User: The target is a DUF2379 domain-containing protein from Corallococcus.

Target sequence: MVEDLEGDWHQLRTLDTRVQQGGTMALDEPLRALLRRAGPSLAMTDSEVEAGLRTPEAAMALLHEMRQRVTEGSRRLGDALHRMYRLRDQGDLDGARQQLRDVLAVEVVPYYRELAEGQLADLD

Starting nanobody, numbered sequentially along the chain: EVQLVESGGGLVQAGGSLRLSCAASGRTFSLRSIGWFRQAPGKERTFVARIRLSSGDTYYADSVKGRFTISRDNAKNTVYLQMNSLKPEDTAIYYCAAGLFPFDDDNFVYWGQGTQVTVSS

Backbone model:
């Protein structure tokens, strides 16, 4: 799964960056396939993805939302881990666990959730 | 959790070479990137080099390109920084760092304690 995600998530970031910088993107079959393929990895339903594929404008908005989930998830978890290790080093294990629980309370992306759960298990 | 231990630092004359090692232990299967940073006295920590563990792709700061090489062992648990043509400006504490994010391979979460490199003129 991770190896498969590297290509798709890289493409999402590259394409969204191009669009946000003023480029245009045709809603062609490769783009449709990418968005359908990546949707489950970013916790989007088939219904949400298909709604985004109805017009080029909706597809660009969907692409941007997907890109945001990729980017925000790594930042959110990275920040939480820095706080968690600081609290653990201070002897505050409950506070450390809470940093990861706070991530899990808002994170929907399966990959980031799995990492957070593994880190939380390491504290027990 | 992952522990990183640097080794190989020391005193060397300008023009010389050193090889730093970063040994990773613990839950190392989760690591996706390893890099080196350095901090000179009174300065902020700066990027030196990183390697993406899945592909072996490397990236270097401009100040060290052509002189430093980052590499890894076959098990991907030890990463090396070969430092050639050393200059007094390379004097710093060198830190190993590791990340968990293949899509954000410069987002480093784990840090070592550092190893001193001193280059005399």
């Amino acid at each position: 799964m991770v190896e498969d995600l590297e290509g798709d998530w890289h493409q999402l970031r590259t394409l969204d960056t191009r669009v946000q910088q003023g480029g245009t993107m045709a809603l062609d079959e490769p783009l449709r396939a990418l968005l359908r393929r990546a949707g489950p990895s970013l916790a989007m339903t088939d219904s949400e993805v298909e709604a985004g594929l109805r017009t080029p404008e909706a597809a660009m908005a969907l692409l941007h939302e997907m890109r945001q989930r990729v980017t925000e998830g790594s930042r959110r978890l990275g920040d939480a881990l820095h706080r968690m290790y600081r609290l653990r080093d201070q002897g505050d294990l409950d506070g450390a666990r809470q940093q990861l629980r706070d991530v899990l309370a808002v994170e929907v992306v399966p990959y980031y959730r799995e990492l957070a759960e593994g880190q939380l298990a390491d504290l027990d | 959790e992952v522990q990183l231990v640097e080794s190989g630092g020391g005193l060397v004359q300008a023009g010389g070479s050193l090889r730093l090692s970063c040994a990773a232990s613990g839950r190392t299967f989760s690591l996706r990137s390893i890099g080196w940073f350095r901090q000179a006295p009174g300065k902020e920590r700066t990027f030196v080099a990183r390697i993406r563990l899945s592909s072996g792709d490397t990236y270097y700061a401009d100040s060290v390109k052509g002189r430093f090489t980052i590499s890894r062992d076959n098990a991907k648990n030890t990463v090396y920084l070969q430092m050639n043509s050393l200059k007094p400006e390379d004097t710093a504490i060198y830190y190993c760092a590791a990340g968990l994010f293949p899509f954000d391979d410069d987002n480093f979460v784990y840090w070592g304690q550092g190893t001193q490199v001193t280059v005399s003129s």

Advisor: All structures here, and every verdict on whether binding rises, falls or holds, are computed rather than measured.

User: The first nanobody mutant has F to V at position 101 and P to L at 102, in CDR3. F101 packs against target S74, L77, G78 and Y112, and P102 against E6 and Y111. What happens?

Advisor: The pair is predicted to diminish binding. No reliable pose emerges, but valine may be too small to cover the surface phenylalanine does.

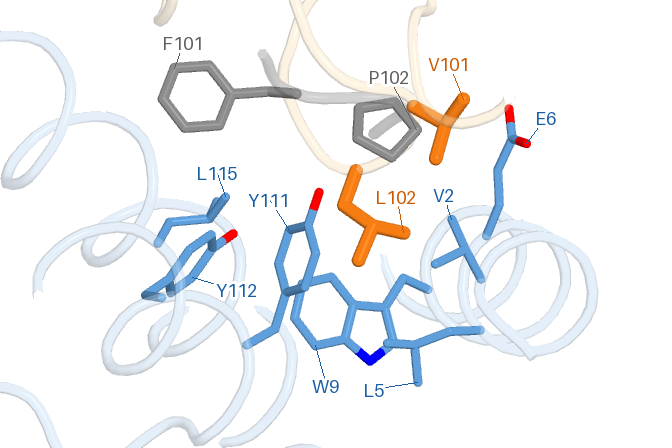
F to V at 101 and P to L at 102, old side chains gray and new orange, with target residues including E6, Y111 and Y112 in blue. These views use one predicted model apiece and draw its polar contacts as dashes; some don't hold up in repeat predictions, and the text doesn't count them.

User: What about F to V at position 101 with Y to W at 110? Y110, in CDR3, rests on target Y85 and hydrogen-bonds to it and Q119.

Advisor: The modelled interface deteriorates, leaving the new contacts uncertain. Tryptophan lacks tyrosine's hydroxyl, though the valine could also be responsible.

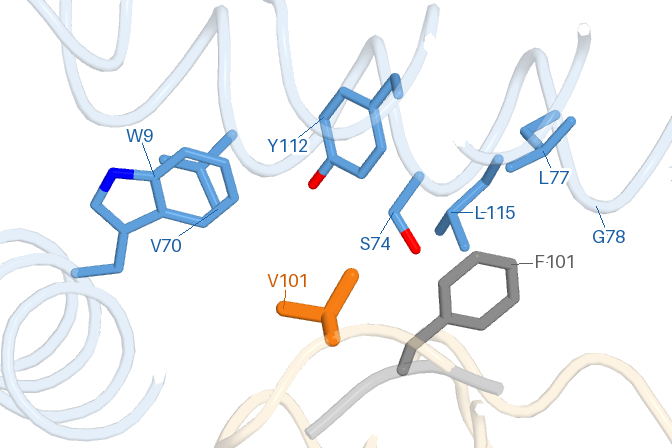
F to V at 101, with target S74, L77, G78 and Y112.

User: And at those same sites, F to W at position 101 and Y to N at 110?

Advisor: This is computed to be strongly unfavorable, with no dependable placement. Tryptophan might crowd the patch around target G78, while asparagine may fall short of Q119.

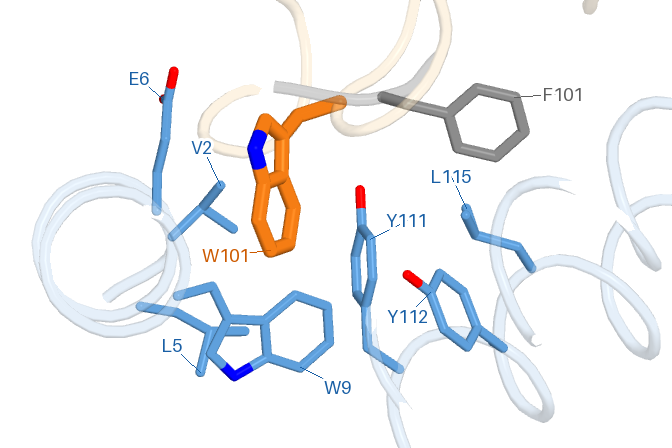
F to W at 101, with target W9, Y111 and Y112.

User: Next are F to S at position 101, F to M at 103 and F to S at 108. In CDR3, F103 touches target E6 and W9, and its backbone hydrogen-bonds to R13. The backbone of F108 bonds to target H82.

Advisor: The modelled interface deteriorates sharply. Its geometry is unresolved, but removing three aromatic rings plausibly sacrifices much of the loop's packing.

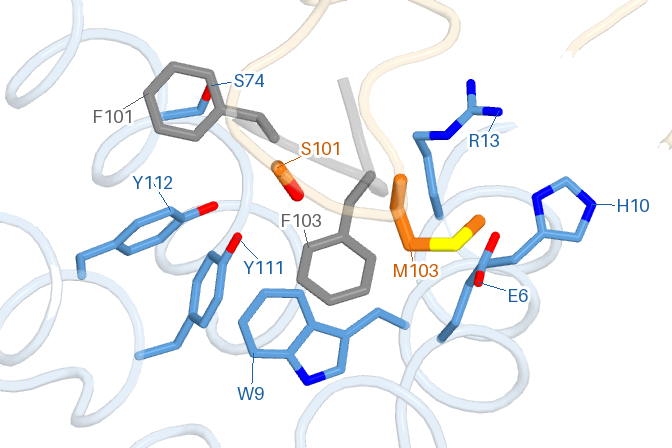
F to S at 101 and F to M at 103, with target W9, R13 and S74.

User: Suppose F101 stays, with F to M at position 103, D to T at 104 and F to G at 108? D104, also in CDR3, lies against target S74 and hydrogen-bonds to it.

Advisor: These mutations are predicted to diminish binding greatly, and yield no trustworthy pose. Glycine may loosen the loop, and threonine may not replace aspartate's bond.

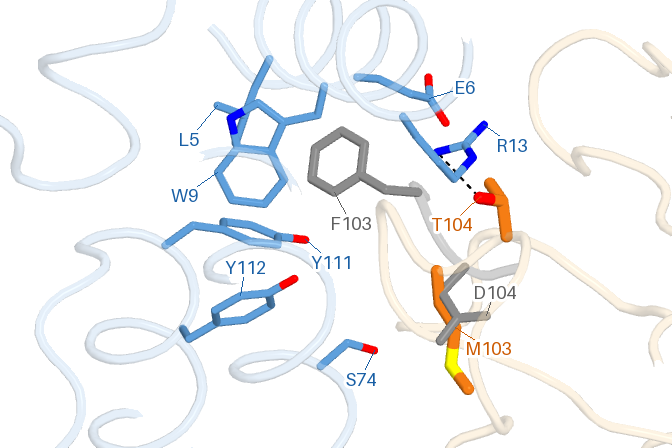
F to M at 103 and D to T at 104, with target W9, R13 and S74.

User: How about R to V at position 27, R to K at 32 and D to Y at 104? In CDR1, R27 forms a salt bridge with target D122, while R32 grazes target V2 and Y111.

Advisor: The combination is computed to be unfavorable. Its contacts are unclear, though valine cannot keep the salt bridge and tyrosine may be too bulky beside target S74.

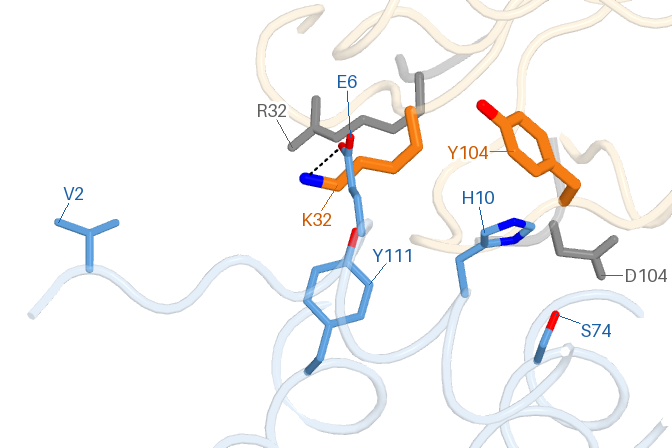
R to K at 32 and D to Y at 104, with target V2, S74 and Y111.

User: Consider S to Y at position 54, N to T at 107 and V to T at 109. S54, in CDR2, brushes target E6. In CDR3, N107 bonds to the backbone of target S74, and V109 meets target L81.

Advisor: The modelled interface deteriorates, with no settled arrangement. Threonine could miss the bond at 107 and be too polar for the leucine contact at 109.

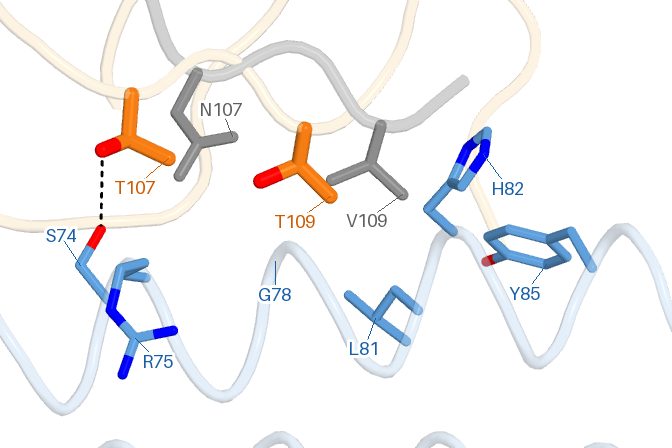
N to T at 107 and V to T at 109, with target S74 and L81.

User: What of P to I at position 102 and F to L at 103, which between them touch target E6, W9, R13 and Y111?

Advisor: This is predicted to boost binding and becomes the parent sequence. I102 keeps proline's partners and adds target L5 and W9. L103 nestles among target W9, H10, R13 and V70, retaining the backbone bond. Broader packing is a likely reason, though neither mutation is isolated.

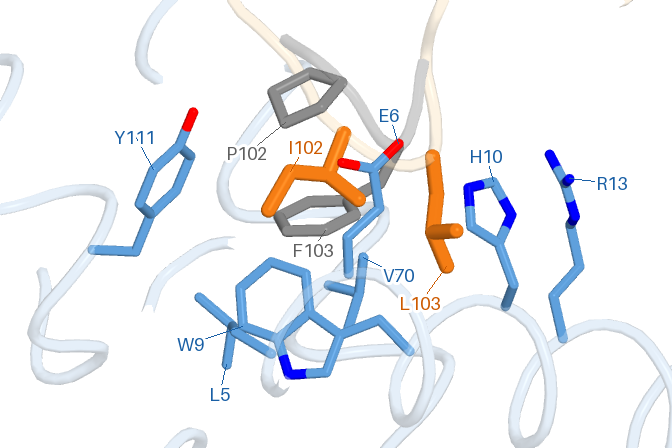
P to I at 102 and F to L at 103, with target L5, W9, H10 and V70.

User: Now F to M at position 101 and D to Y at 104? In this parent, F101 contacts target S74, L77 and G78, while D104 only skims S74.

Advisor: The pair is computed to be very unfavorable and cannot be placed reliably. Flexible methionine may replace the flat ring poorly, or tyrosine may crowd the site.

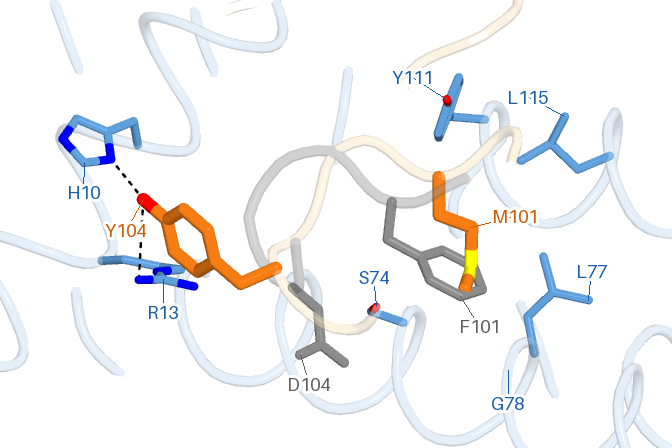
F to M at 101 and D to Y at 104, with target S74, L77 and G78.

User: What follows from R to N at position 27 and R to F at 32? R27 pairs with target D122, and R32 now hydrogen-bonds to target Y111.

Advisor: The modelled interface deteriorates severely. No clear pose results, but losing two positive charges near acidic target residues probably contributes.

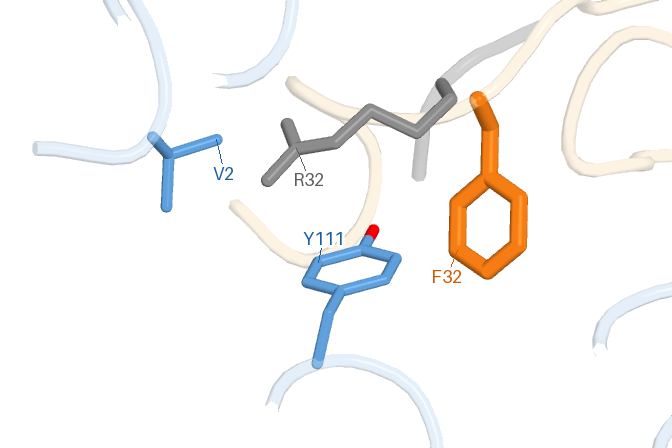
R to F at 32, overlaid on the parent's pose, with target V2 and Y111.

User: Take L to F at position 100, L to Y at 103 and V to F at 109, all in CDR3. The L100 backbone bonds to target Y111, L103 sits by target W9 and V70, and V109 touches target L81.

Advisor: This mutant is predicted to diminish binding markedly. Its placement is doubtful, and three larger rings may simply not fit against the helices.

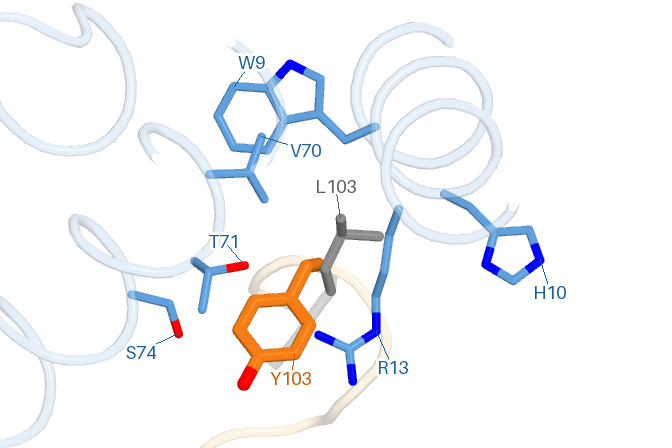
L to Y at 103, with target W9, H10, R13 and V70.

User: Then S to R at position 54, I to P at 102 and L to S at 103? S54 currently hydrogen-bonds to target E6, while I102 and L103 pack around target W9.

Advisor: The modelled interface improves, making this the parent sequence. P102 keeps isoleucine's partners. S103 touches target W9, bonds to its backbone and retains the R13 bond, whereas R54 hardly reaches target E6. Elsewhere, binder R32, R52 and L100 gain contacts with target Y111, H10 and L115, respectively. The loops may seat better together, but no single mutation can take the credit.

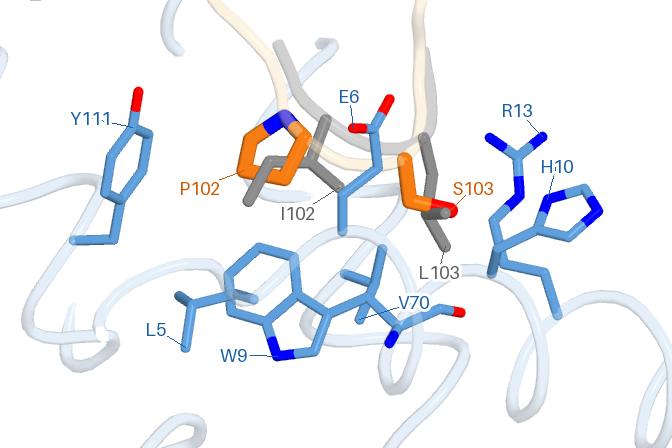
I to P at 102 and L to S at 103, with target L5, W9 and R13.

User: What about F to A at position 101, D to E at 104 and F to T at 108? F101 covers its original patch plus target L115, D104 bonds to target S74 and forms a salt bridge with R13, and F108 grazes target H82.

Advisor: These are computed to be highly unfavorable, without a credible pose. Alanine probably leaves a gap, and glutamate may carry the charge too far out.

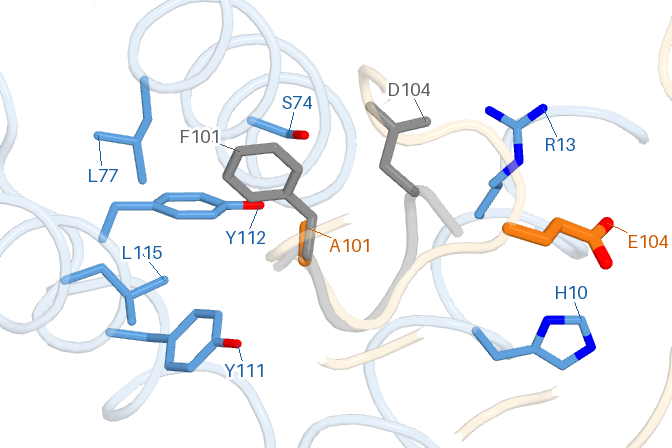
F to A at 101 and D to E at 104, with target R13, S74 and L77.

User: And S to N at position 55, S to F at 103 and D to N at 104? S55, in CDR2, lightly touches target E6, while S103 and D104 engage target W9, R13 and S74.

Advisor: The modelled interface deteriorates greatly, and its contacts are uncertain. Neutral asparagine cannot form the salt bridge. Phenylalanine fits at 103 in the starting design, so its bulk alone is an incomplete explanation.

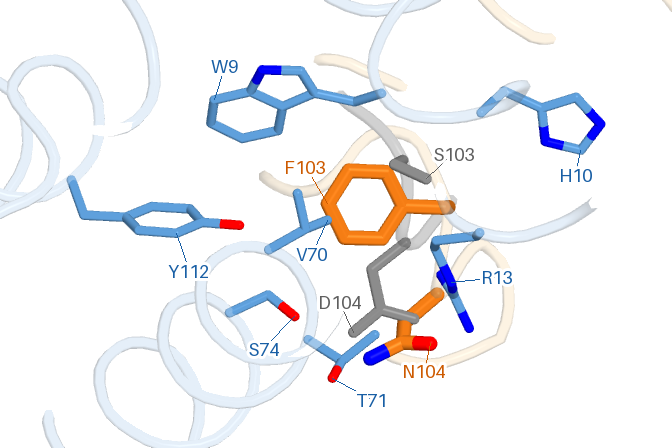
S to F at 103 and D to N at 104, overlaid on the parent's pose, with target W9, R13 and S74.

User: In CDR1, how do S to N at position 30 and S to L at 33 fare? S30 skims target Y111 and L115, and S33 has no consistent target contact.

Advisor: They are computed to be favorable, and both enter the parent sequence. N30 packs against target L115, while L33 still has no steady partner. Binder R52 loses its bond to target H10, L100 its packing with L115, and S103 its bond to the W9 backbone. Asparagine's longer reach may help, but the contacts do not fully explain the gain.

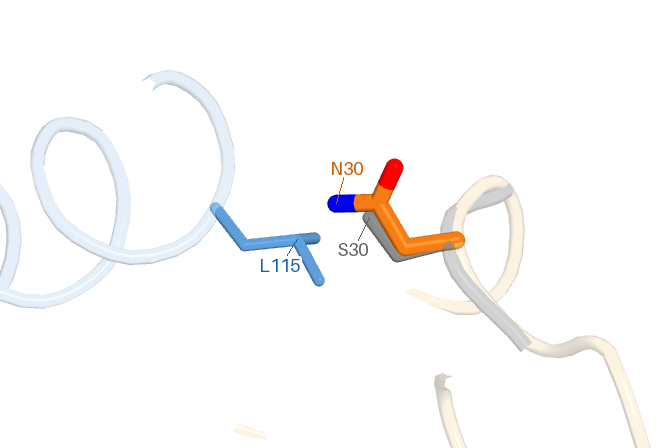
S to N at 30, with target L115.

User: Next, R to N at position 32 and D to W at 105? R32 now forms salt bridges with target D4 and E6 and hydrogen-bonds to Y111. D105, in CDR3, just brushes target R13.

Advisor: This is predicted to diminish binding steeply. No pose is dependable, but asparagine lacks the charge and length that seem to suit this acidic patch. Tryptophan may add its own cost.

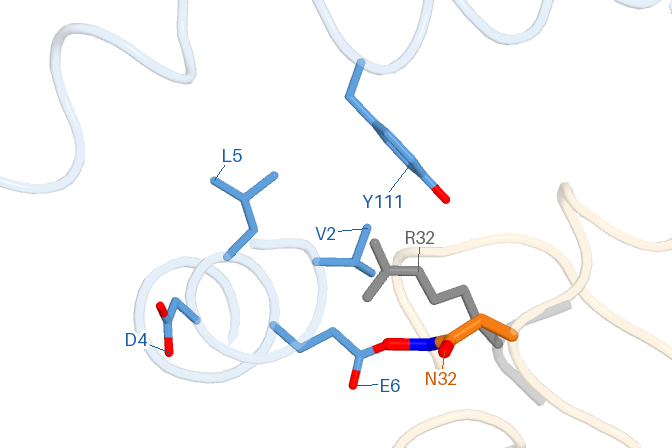
R to N at 32, with target D4, E6 and Y111.

User: What about R to Y at position 32, P to R at 102 and S to E at 103? R32 holds those same partners, P102 contacts target L5, E6, W9 and Y111, and S103 meets target W9 and R13.

Advisor: The set is computed to be strongly unfavorable, with the arrangement unresolved. It removes arginine's salt bridges and may bury new charges beside target W9.

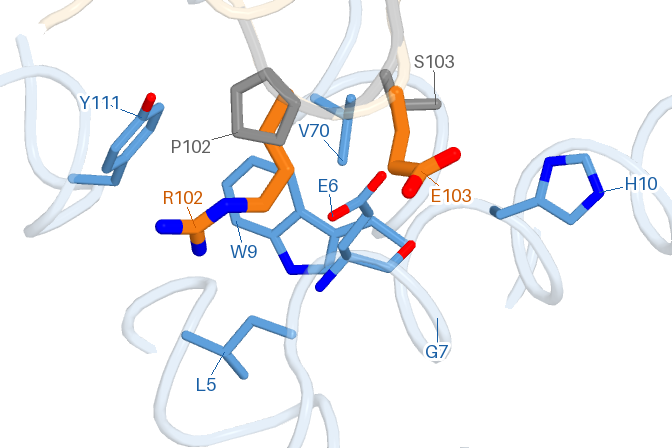
P to R at 102 and S to E at 103, with target L5, E6 and W9.

User: And R to L at position 27 with Y to N at 110? R27 forms its salt bridge with target D122, and Y110 hydrogen-bonds to target Y85 and Q119.

Advisor: The modelled interface deteriorates. L27 still touches target D122, and N110 target Y85, but the salt bridge and both hydrogen bonds vanish, as does binder D104's packing. New contacts from binder E1, N30 and L100 apparently do not compensate.

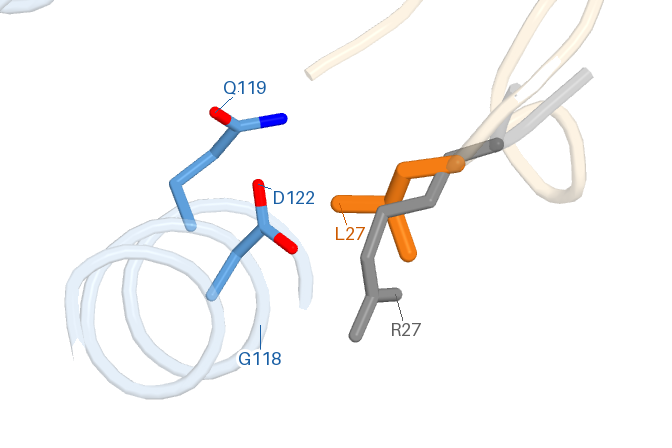
R to L at 27, with target G118, Q119 and D122.

User: Which design comes out best overall?

Advisor: The current parent sequence, which is predicted to boost binding greatly over the start and has a confidently modelled interface. It carries S to N at position 30, S to L at 33, S to R at 54 and F to S at 103.

Final sequence: EVQLVESGGGLVQAGGSLRLSCAASGRTFNLRLIGWFRQAPGKERTFVARIRLRSGDTYYADSVKGRFTISRDNAKNTVYLQMNSLKPEDTAIYYCAAGLFPSDDDNFVYWGQGTQVTVSS

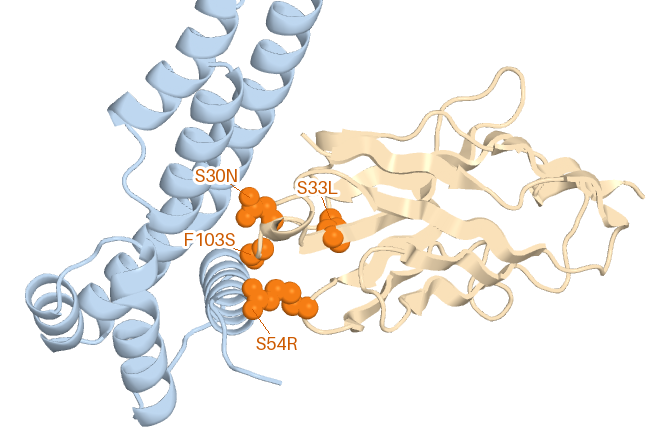
The whole final complex, target pale blue and binder pale orange, with side chains that differ from the start as orange spheres.

User: What does this target want from a binder?

Advisor: The predictions favor a CDR3 that packs closely against the helices: phenylalanine at 101 against target L77, G78 and Y112, proline or isoleucine at 102 beside target L5 and W9, and compact valine at 109 on target L81. Serine and leucine both appear in improved mutants at 103, each preserving the backbone bond to target R13.

Around that core, they favor complementary charges and hydrogen bonds. In the final model, binder R32, R52 and R54 engage the target's acidic D4 and E6 patch, R27 pairs with target D122, and framework E1 with target R88. Binder D104 and N107 bond to target S74, and Y110 to target Y85 and Q119, while N30 rests on target L115.

Because the mutations come in groups, individual preferences remain inferences. With that caution, the predictions argue against replacing F101, D104 or Y110, removing the arginines at 27 and 32, putting charges at 102 and 103, or crowding CDR3 with extra aromatic rings.